# Reading a Binding Surface: Replacements in a Minibinder for Cytosine Deaminase

The target is cytosine deaminase from Alistipes, and the binder is a 94-residue minibinder.

Target sequence, possibly one domain of the protein: MSFSVPHRRIASNLFWSPAGIVRHPLVEIDSRGRVLSVVSCPDPDRLPFVEFRSGLFVPDFPVGFRAAFAALPADTPLSESLPAVITPGRGIPVLISGLDYAVLRLLPSARIEKV

Starting binder sequence, the first parent sequence: DELAERIVRRFRRRVRRLGSTGVSPETAERRARLIAREAARAARRAGVRDPERLERFLRYLEFRLEYLLQLESDAEIIAFLRRAARRHFGRLYQ

In silico complex, binder last:
């Protein structure tokens, strides 16, 4: 069996999962984009080899992420809409920005990027 | 204050690129100025002379900017800035 080694370390504003939100996440992913670990790290600026990517980190988002993103209801919090959208074990990591972070609702400026 | 004004212009440009921010344009502008002035104050208080240390701190604050603009109060923003300054500049920031 292969030992998975971190490929990238990414600091963001929030991490979403079915289990809840991690604030100020430091996310380690492997070369395939699978999440190896998530911890709360308010001070990632003191760590080496960290990418700073603003937004909400969402694991296991559909591979056709632009179409799936466009289909998200703007008036529904992501905490309610994402459980039906994610594809555990088969998705990709994405970053969603342009959010109202208190309620996780898309703003008119909302956009998505593949990690 | 030349340093503060330079950082204000930098953060205002970043806010414009964010677009909608979840707060009014007036609040976003006012808070961008607050954050910039607090960052300048922290750098002066710590006696920062290395432009690279200052640049790293400002890049970190820009990374957090969308989040910071939406905090519940100016006091929370200032507290965040002070914690970040202490981490970045060490004990000199007191």
């Amino acid at each position: 069996m292969s030992f998975s080694v971190p490929h990238r370390r990414i600091a963001s504003n929030l991490f979403w999962s079915p289990a809840g939100i991690v604030r100020h996440p430091l996310v380690e992913i492997d070369s395939r984009g699978r999440v190896l670990s998530v911890v709360s790290c308010p001070d990632p600026d003191r760590l080496p080899f960290v990418e700073f990517r603003s937004g909400l980190f969402v694991p296991d988002f559909p591979v056709g992420f632009r179409a799936a993103f466009a289909a998200l209801p703007a008036d529904t919090p992501l905490s309610e809409s994402l459980p039906a959208v994610i594809t555990p074990g088969r998705g990709i990591p994405v970053l969603i920005s342009g959010l109202d972070y208190a309620v996780l609702r898309l703003l008119p400026s909302a956009r998505i990027e593949k990690v | 204050d030349e340093l503060a004004e330079r950082i204000v212009r930098r953060f205002r440009r970043r806010v414009r690129r964010l677009g909608s921010t979840g707060v009014s344009p007036e609040t976003a502008e006012r808070r961008a100025r607050l954050i910039a002035r607090e960052a300048a104050r922290a750098a002066r208080r710590a006696g920062v002379r290395d432009p690279e240390r200052l640049e790293r701190f400002l890049r970190y604050l820009e990374f957090r900017l969308e989040y910071l603009l939406q905090l519940e109060s100016d006091a929370e923003i200032i507290a965040f800035l002070r914690r970040a300054a202490r981490r970045h500049f060490g004990r000199l920031y007191q």

The structures and the binding outcomes described here are all computed by a model, not measured, and whether any of these designs binds in reality is unknown.

## 1. Arg64→Ser

Arg64 sits on the binder's helix 3. Its side chain hydrogen-bonds to the backbone of the target's Ser12 and lies against the target's His24. The replacement puts a short, neutral serine there.

The mutant is expected to be a much weaker binder, and the parent sequence is kept. The model no longer places the complex with confidence, so there are no new contacts to read. A likely reason is that serine is too short to reach what arginine reaches, and it also lacks the positive charge.

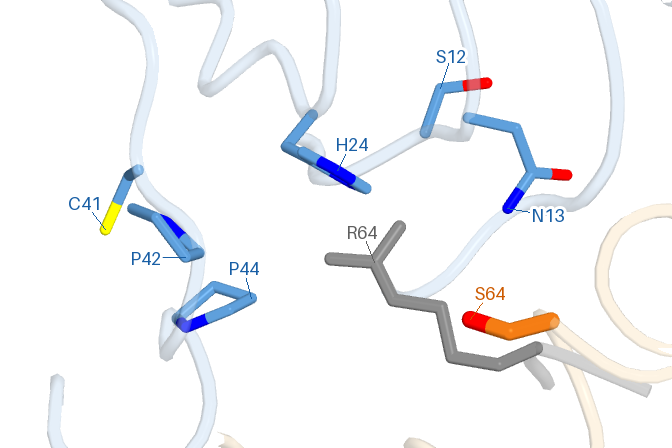
Arg64→Ser, with the old side chain in gray, the new one in orange and the target's residues, including Ser12, His24 and Pro42, in blue. These views use one predicted model apiece and draw its polar contacts as dashes; the description keeps to bonds found in a majority of the models.

## 2. Gln70→Arg

Gln70, further along helix 3, uses its side chain to hydrogen-bond to the backbone of the target's Leu99 and Tyr101. Arginine is also polar, but it is longer and positively charged.

Predicted binding is far weaker, and the parent sequence stays as it was. No reliable arrangement of the two proteins emerges for this mutant. Arginine can form hydrogen bonds too, so polarity alone does not seem to be enough; the extra length and charge probably fit poorly where a neutral amide sat.

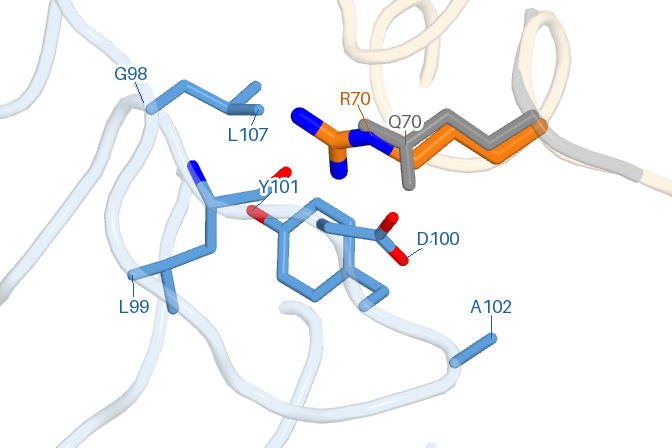
Gln70→Arg, laid onto the parent's pose, near the target's Leu99, Asp100 and Tyr101.

## 3. Tyr67→Phe

Tyr67 lies between these two positions on helix 3. It hydrogen-bonds to the target's Arg23 and packs against the target's His24. Phenylalanine keeps the aromatic ring and removes only the hydroxyl group.

Predicted binding is essentially unchanged, and the replacement is not carried forward. Phe67 still packs against His24 and now also touches the target's Tyr101, while the hydrogen bond to Arg23 is gone. The retained ring contacts may make up for the lost hydrogen bond.

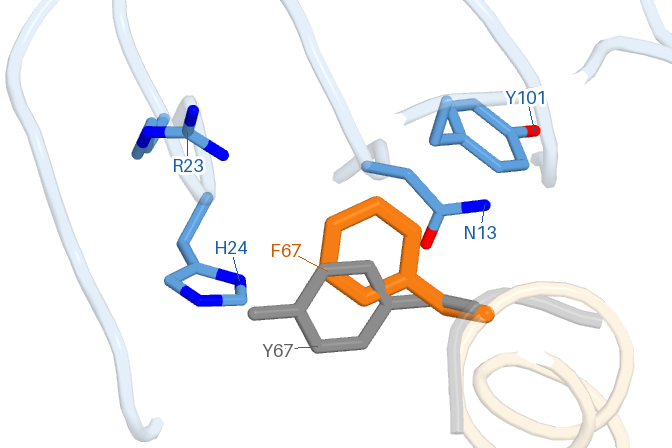
Tyr67→Phe, beside the target's Arg23, His24 and Tyr101.

## 4. Arg87→Tyr

Arg87 is on helix 4, facing an acidic stretch of the target. It forms a salt bridge with the target's Asp45, hydrogen-bonds to the backbone of Pro42, and packs on Asp43 and Arg46. Tyrosine offers a ring and a hydroxyl group but no positive charge.

The mutant is expected to be a weaker binder, so the parent sequence remains. Of the old contacts, only packing on Asp43 survives. The simplest inference is that a neutral side chain cannot replace the charge pairing with Asp45.

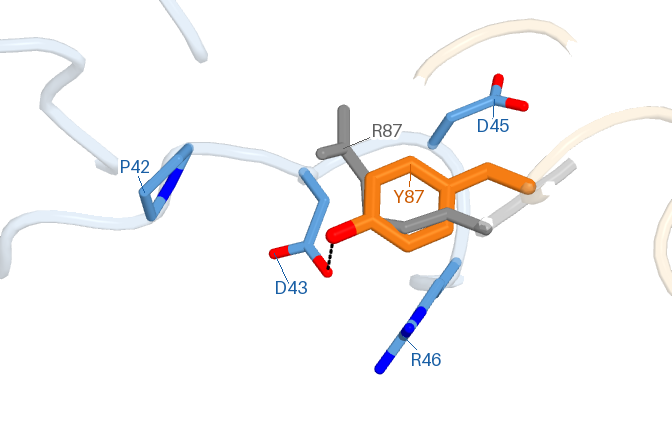
Arg87→Tyr, facing the target's Pro42, Asp43, Asp45 and Arg46.

## 5. Gln70→Leu with Phe80→Met

This mutant carries two replacements. Gln70 makes the side-chain hydrogen bonds to the backbone of the target's Leu99 and Tyr101; leucine is of similar size but nonpolar. Phe80, on helix 4, has no steady contact with the target, and methionine takes its place.

Predicted binding is much reduced, and neither replacement is kept. The complex is not confidently placed. Leucine cannot form the hydrogen bonds of Gln70, which may contribute, but the two changes were made together and their effects cannot be separated here.

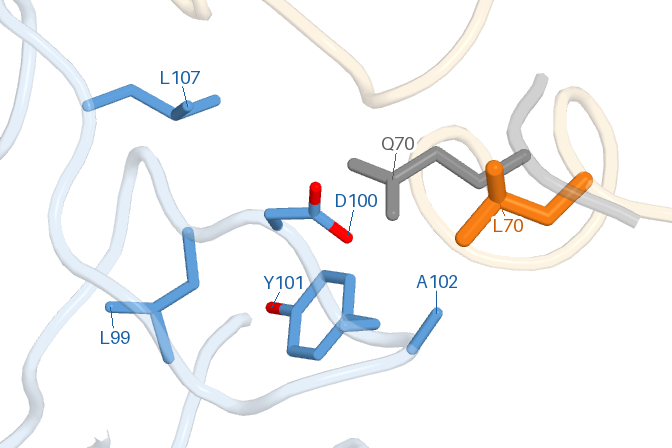
Gln70→Leu, near the target's Leu99, Asp100, Tyr101 and Leu107.

## 6. Arg12→Glu

Arg12 is on helix 1 and makes no steady contact with the target. The replacement reverses its charge from positive to negative.

Predicted binding is about the same, and the parent sequence is retained. Glu12 has no steady target contact either. That fits a position away from the interface, where even a reversed charge has little to act on.

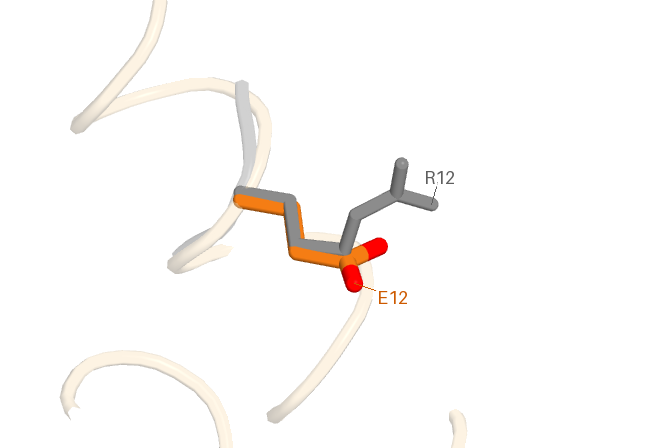
Arg12→Glu, with no target residue close enough to be drawn.

## 7. Arg64→Tyr

Here Arg64, with its hydrogen bond to the backbone of the target's Ser12 and its packing on His24, gives way to tyrosine. The new side chain is large and aromatic, with a hydroxyl group but no charge.

The mutant is expected to be a far weaker binder, and the parent sequence stands. The model offers no dependable pose. Serine failed here in the predictions too, so bulk and a hydroxyl group do not appear to substitute for a long, positively charged side chain.

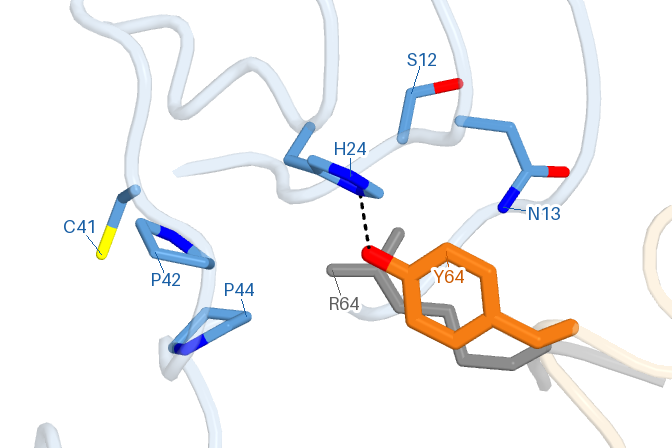
Arg64→Tyr, near the target's Ser12, Asn13, His24 and Pro42.

## 8. Phe63→Ile

Phe63, on helix 3, packs against the target's Ala11, Ser12, Phe52, Arg53 and Ser54, and its own backbone hydrogen-bonds to Ser54. Isoleucine is also nonpolar, but it is smaller and branched, with no ring.

Predicted binding is much weaker, and the replacement is dropped. The pose is too uncertain to show what Ile63 would touch. Isoleucine probably fills less of the space that the aromatic ring occupies.

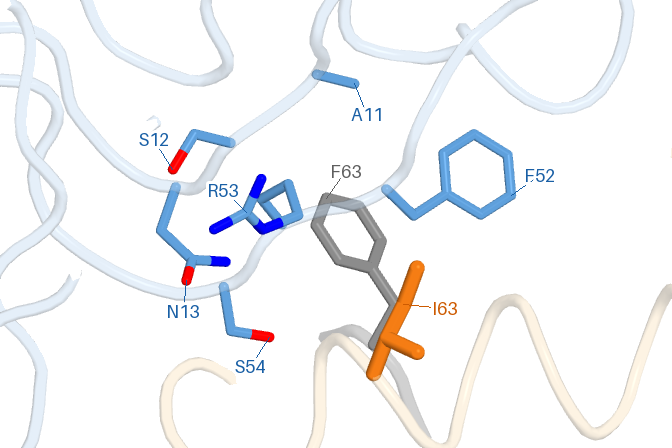
Phe63→Ile, laid onto the parent's pose, among the target's Ala11, Ser12, Phe52 and Arg53.

## 9. Arg64→Tyr with Phe80→Leu

Tyrosine again replaces Arg64, the residue that contacts the target's Ser12 and His24. At the same time leucine replaces Phe80, which has no steady target contact.

This mutant is also expected to bind far more weakly, and the parent sequence does not change. No confident complex results. The outcome resembles that of Arg64→Tyr alone, so the second replacement brings no visible rescue.

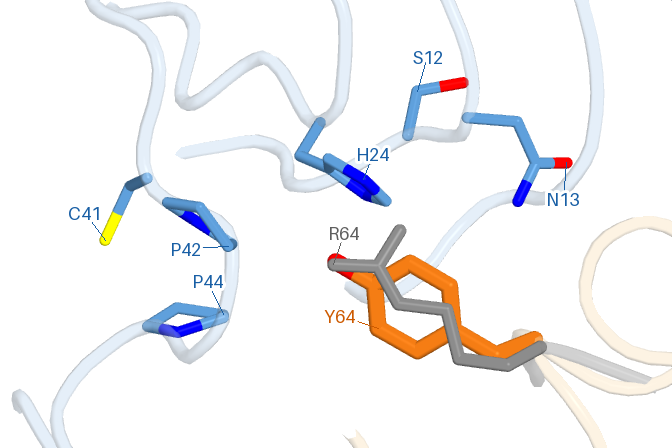
Arg64→Tyr in the mutant that also carries Phe80→Leu, near the target's Ser12, His24 and Pro42.

## 10. Phe63→Leu

Phe63 and its packing against the target's Ala11, Ser12, Phe52, Arg53 and Ser54 are in question again. Leucine is nonpolar and flexible, but it too lacks a ring.

Predicted binding is greatly reduced, and Phe63 stays. The model cannot settle on a pose. Taken with isoleucine, this suggests that a greasy side chain is not sufficient here, and that the size and aromatic character of phenylalanine matter.

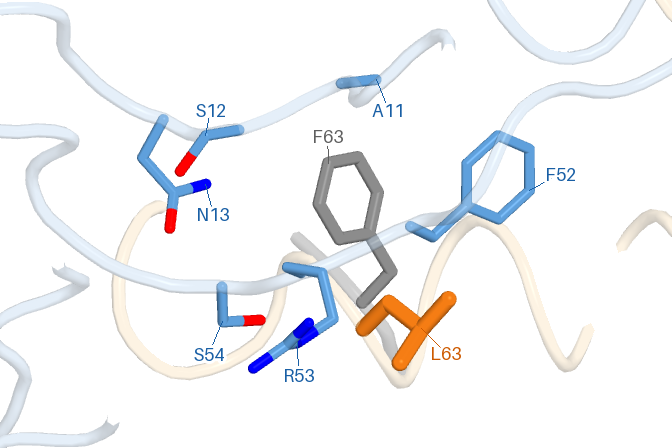
Phe63→Leu, laid onto the parent's pose, among the target's Ala11, Ser12, Phe52 and Arg53.

## 11. Ser20→Ala with Arg64→Phe

Ser20 lies in a loop, where its backbone hydrogen-bonds to the target's Ser109; alanine removes its side-chain hydroxyl. Arg64, which contacts Ser12 and His24, becomes phenylalanine, which is large and entirely nonpolar.

The mutant is expected to be a much weaker binder, and both original residues are kept. There is no trustworthy pose to examine. Loss of the arginine's charge and hydrogen bonding is a plausible cause, though the paired change at Ser20 leaves the blame unassigned.

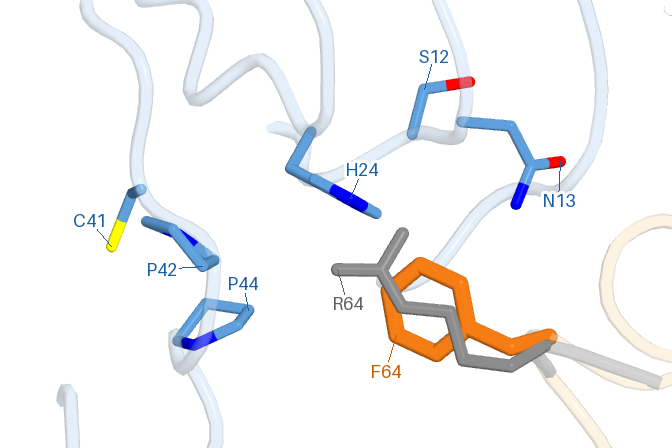
Arg64→Phe, near the target's Ser12, Asn13, His24 and Pro42.

## 12. Glu72→Ala

Glu72 is in the loop between helices 3 and 4 and has no steady contact with the target. Alanine removes its negative charge and most of its side chain.

Predicted binding is improved, and this mutant becomes the parent sequence. Ala72 makes no steady target contact either, so the interface contacts do not explain the gain.

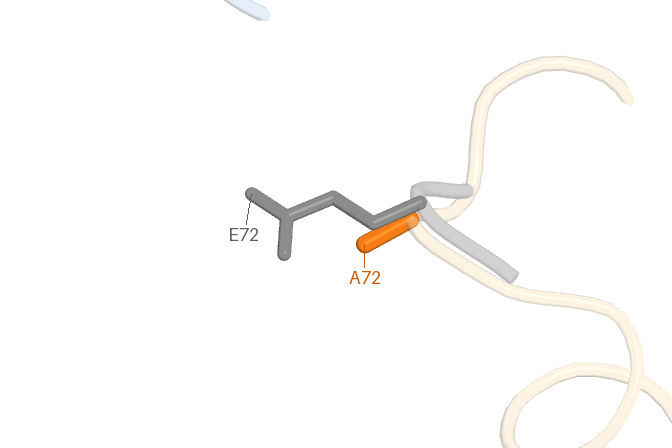
Glu72→Ala, with no target residue close enough to be drawn.

## 13. Phe11→Leu

Phe11 is on helix 1, without a steady target contact. Leucine keeps the position nonpolar but is smaller and has no ring.

The mutant is expected to be a stronger binder, and it is carried forward as the new parent sequence. Leu11 itself still touches nothing on the target. Elsewhere, Arg64 gains hydrogen bonds to the target's His24 and to the backbone of Pro42, and Leu71 now packs on Tyr101. The benefit may therefore be indirect, through a small shift in the binder, but the contacts do not show how.

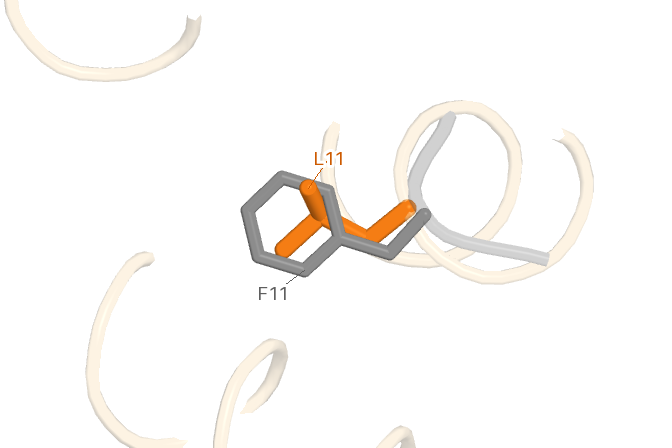
Phe11→Leu, with no target residue close enough to be drawn.

## 14. Leu58→Glu with Asp74→Glu

Leu58 on helix 3 and Asp74 on helix 4 both lack steady target contacts. The first replacement exchanges a nonpolar side chain for a charged one; the second keeps the negative charge and lengthens the side chain.

Predicted binding is stronger, and both replacements enter the parent sequence. Neither new glutamate touches the target steadily. At other positions, Pro25 now packs on the target's Asp100 and Leu107, and Glu26 on Leu107, while the backbone hydrogen bond from Phe63 to Ser54 and the one from Glu66 to the backbone of Gly98 disappear. Which replacement helps, or whether both do, remains open.

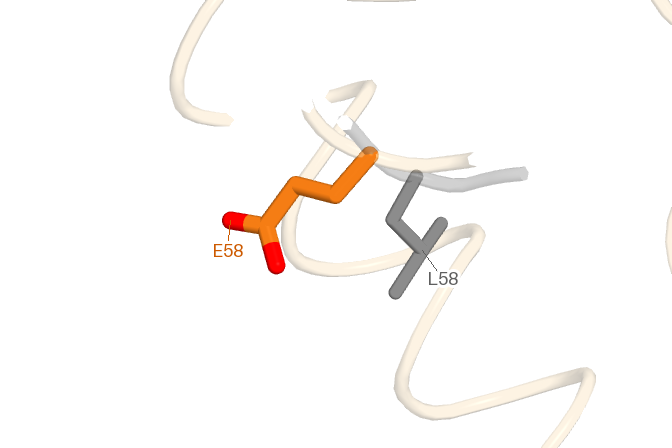
Leu58→Glu, with no target residue close enough to be drawn.

## 15. Phe63→Trp

In the current parent sequence, Phe63 packs on the target's Ala11, Ser12, Asn13, Phe52 and Arg53, and its backbone hydrogen-bonds to Asn13. Tryptophan is aromatic as well, but larger.

The mutant is expected to be a weaker binder, and phenylalanine is retained. Trp63 keeps most of the packing, adds Pro44, and hydrogen-bonds to the backbone of Arg53. Arg83 also gains a salt bridge with Asp43. Against this, Arg56 no longer packs on Phe52, and Arg64 loses its hydrogen bonds to Asn13 and the backbone of Ser12. The larger ring system may fit only by disturbing its neighbors.

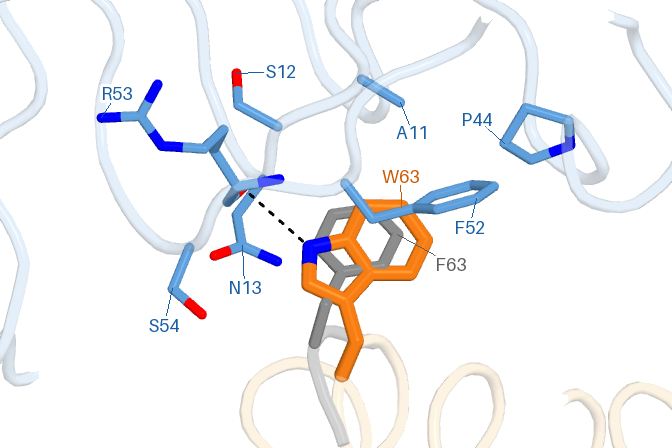
Phe63→Trp, among the target's Ala11, Ser12, Pro44, Phe52 and Arg53.

## 16. Glu66→Gln

Glu66, on helix 3, hydrogen-bonds to the target's Tyr101 and packs against it. Glutamine has nearly the same size and shape but is neutral.

Predicted binding is reduced, so Glu66 remains. Gln66 hydrogen-bonds to the target's Ser54 instead, its contacts with Tyr101 are gone, and Phe63 no longer packs on Arg53. The negative charge probably favors the hydrogen bond to Tyr101.

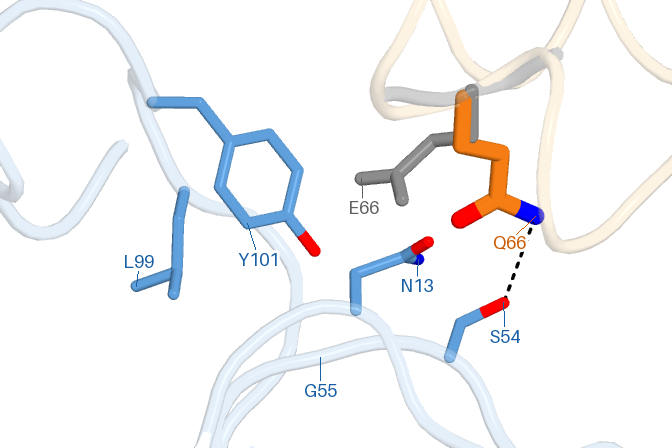
Glu66→Gln, between the target's Ser54 and Tyr101.

## 17. Gln70→Asp

Gln70 still hydrogen-bonds to the backbone of Leu99 and Tyr101, and now packs on Tyr101 as well. Aspartate is shorter and negatively charged.

The mutant is expected to be a far weaker binder, and the parent sequence is unchanged. The predicted complex loses its confident placement. Arginine, leucine and aspartate all lack the neutral amide of glutamine, which is the feature this position seems to need.

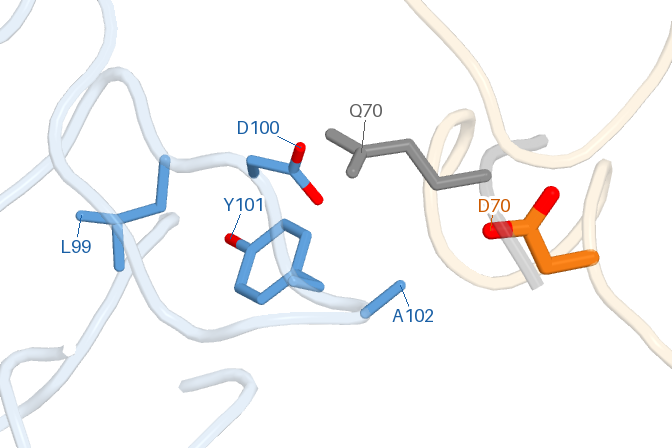
Gln70→Asp, laid onto the parent's pose, near the target's Leu99, Asp100 and Tyr101.

## 18. Tyr60→His

Tyr60, near the start of helix 3, packs on the target's Pro44, Asp45 and Phe52. Histidine is a smaller aromatic residue, and more polar.

Predicted binding is much the same, and tyrosine is kept. His60 still packs on Asp45 and Phe52 but loses Pro44. Glu66 gains a hydrogen bond to Ser54, while His88 loses its hydrogen bond to Asp45. Keeping a ring against Phe52 may be why the change is tolerated.

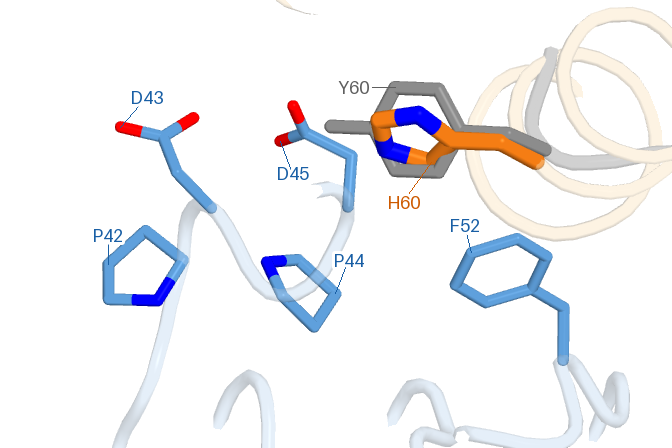
Tyr60→His, beside the target's Pro44, Asp45 and Phe52.

## 19. Glu29→Asp with Tyr60→Glu

Glu29, on helix 2, forms a salt bridge with the target's Arg111; aspartate keeps the charge on a shorter side chain. Tyr60, packed on Pro44, Asp45 and Phe52, becomes a negatively charged glutamate.

Predicted binding is much weaker, and neither replacement is carried forward. Both new residues lack steady target contacts. Pro25 and Glu26 also lose their packing, and the binder's Arg14 comes close to the like-charged Arg111, although Glu66 gains hydrogen bonds to the backbone of Gly98 and Leu99. Glutamate near Asp45 would be expected to suffer repulsion, and Asp29 may be too short for Arg111, but the pair cannot be untangled.

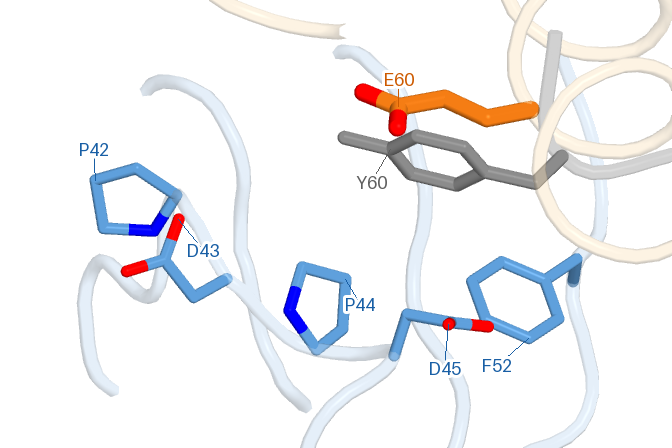
Tyr60→Glu, beside the target's Pro42, Pro44, Asp45 and Phe52.

## The final design

The best design is the starting sequence with Phe11→Leu, Leu58→Glu, Glu72→Ala and Asp74→Glu. It is predicted to bind much more strongly than the start, with a confidently modelled interface.

Final binder sequence: DELAERIVRRLRRRVRRLGSTGVSPETAERRARLIAREAARAARRAGVRDPERLERFERYLEFRLEYLLQLASEAEIIAFLRRAARRHFGRLYQ

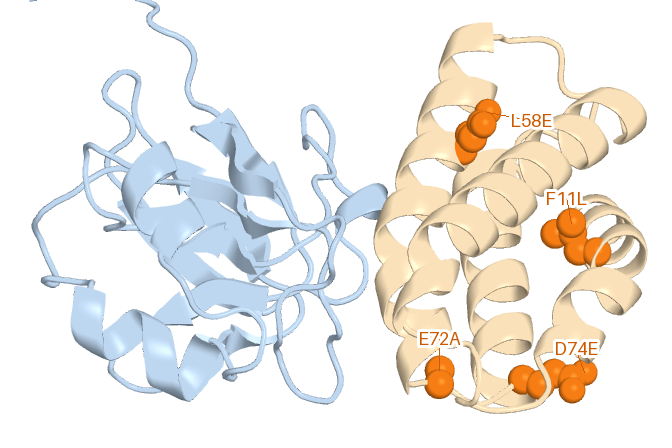
The whole final complex, with the target in pale blue, the binder in pale orange and the side chains that differ from the start as orange spheres.

## What this target wants from a binder

The predictions favor a helix 3 that carries most of the interface. At position 63 they favor phenylalanine, set among the target's Ala11, Ser12, Phe52 and Arg53: isoleucine and leucine fare far worse, and the larger tryptophan is also weaker. At position 64 they favor arginine, which reaches Ser12, His24 and, in the final design, Asn13 and Pro42. Serine and tyrosine are each much weaker alone, and phenylalanine does no better in a paired change.

At position 70, glutamine suits the exposed backbone of Leu99 and Tyr101. Positive and negative replacements both cost heavily, as does leucine in a paired change. At position 66, glutamate is preferred to glutamine beside Tyr101. Positions 60 and 67 look more forgiving while they stay aromatic: histidine and phenylalanine, respectively, change little. A negative charge at position 60 is best avoided near Asp45, though that warning rests on a paired change.

On helix 4, a positive charge at position 87 suits the target's Asp43 and Asp45, and tyrosine is a poorer choice. On helix 2, Glu29 pairs with Arg111 and is worth keeping, although its own contribution has not been isolated.

Finally, all the predicted gains come from residues that do not touch the target. Once the contact residues suit their surroundings, the predictions favor leaving them alone and exploring positions outside the interface, even where the contacts cannot say why a change helps.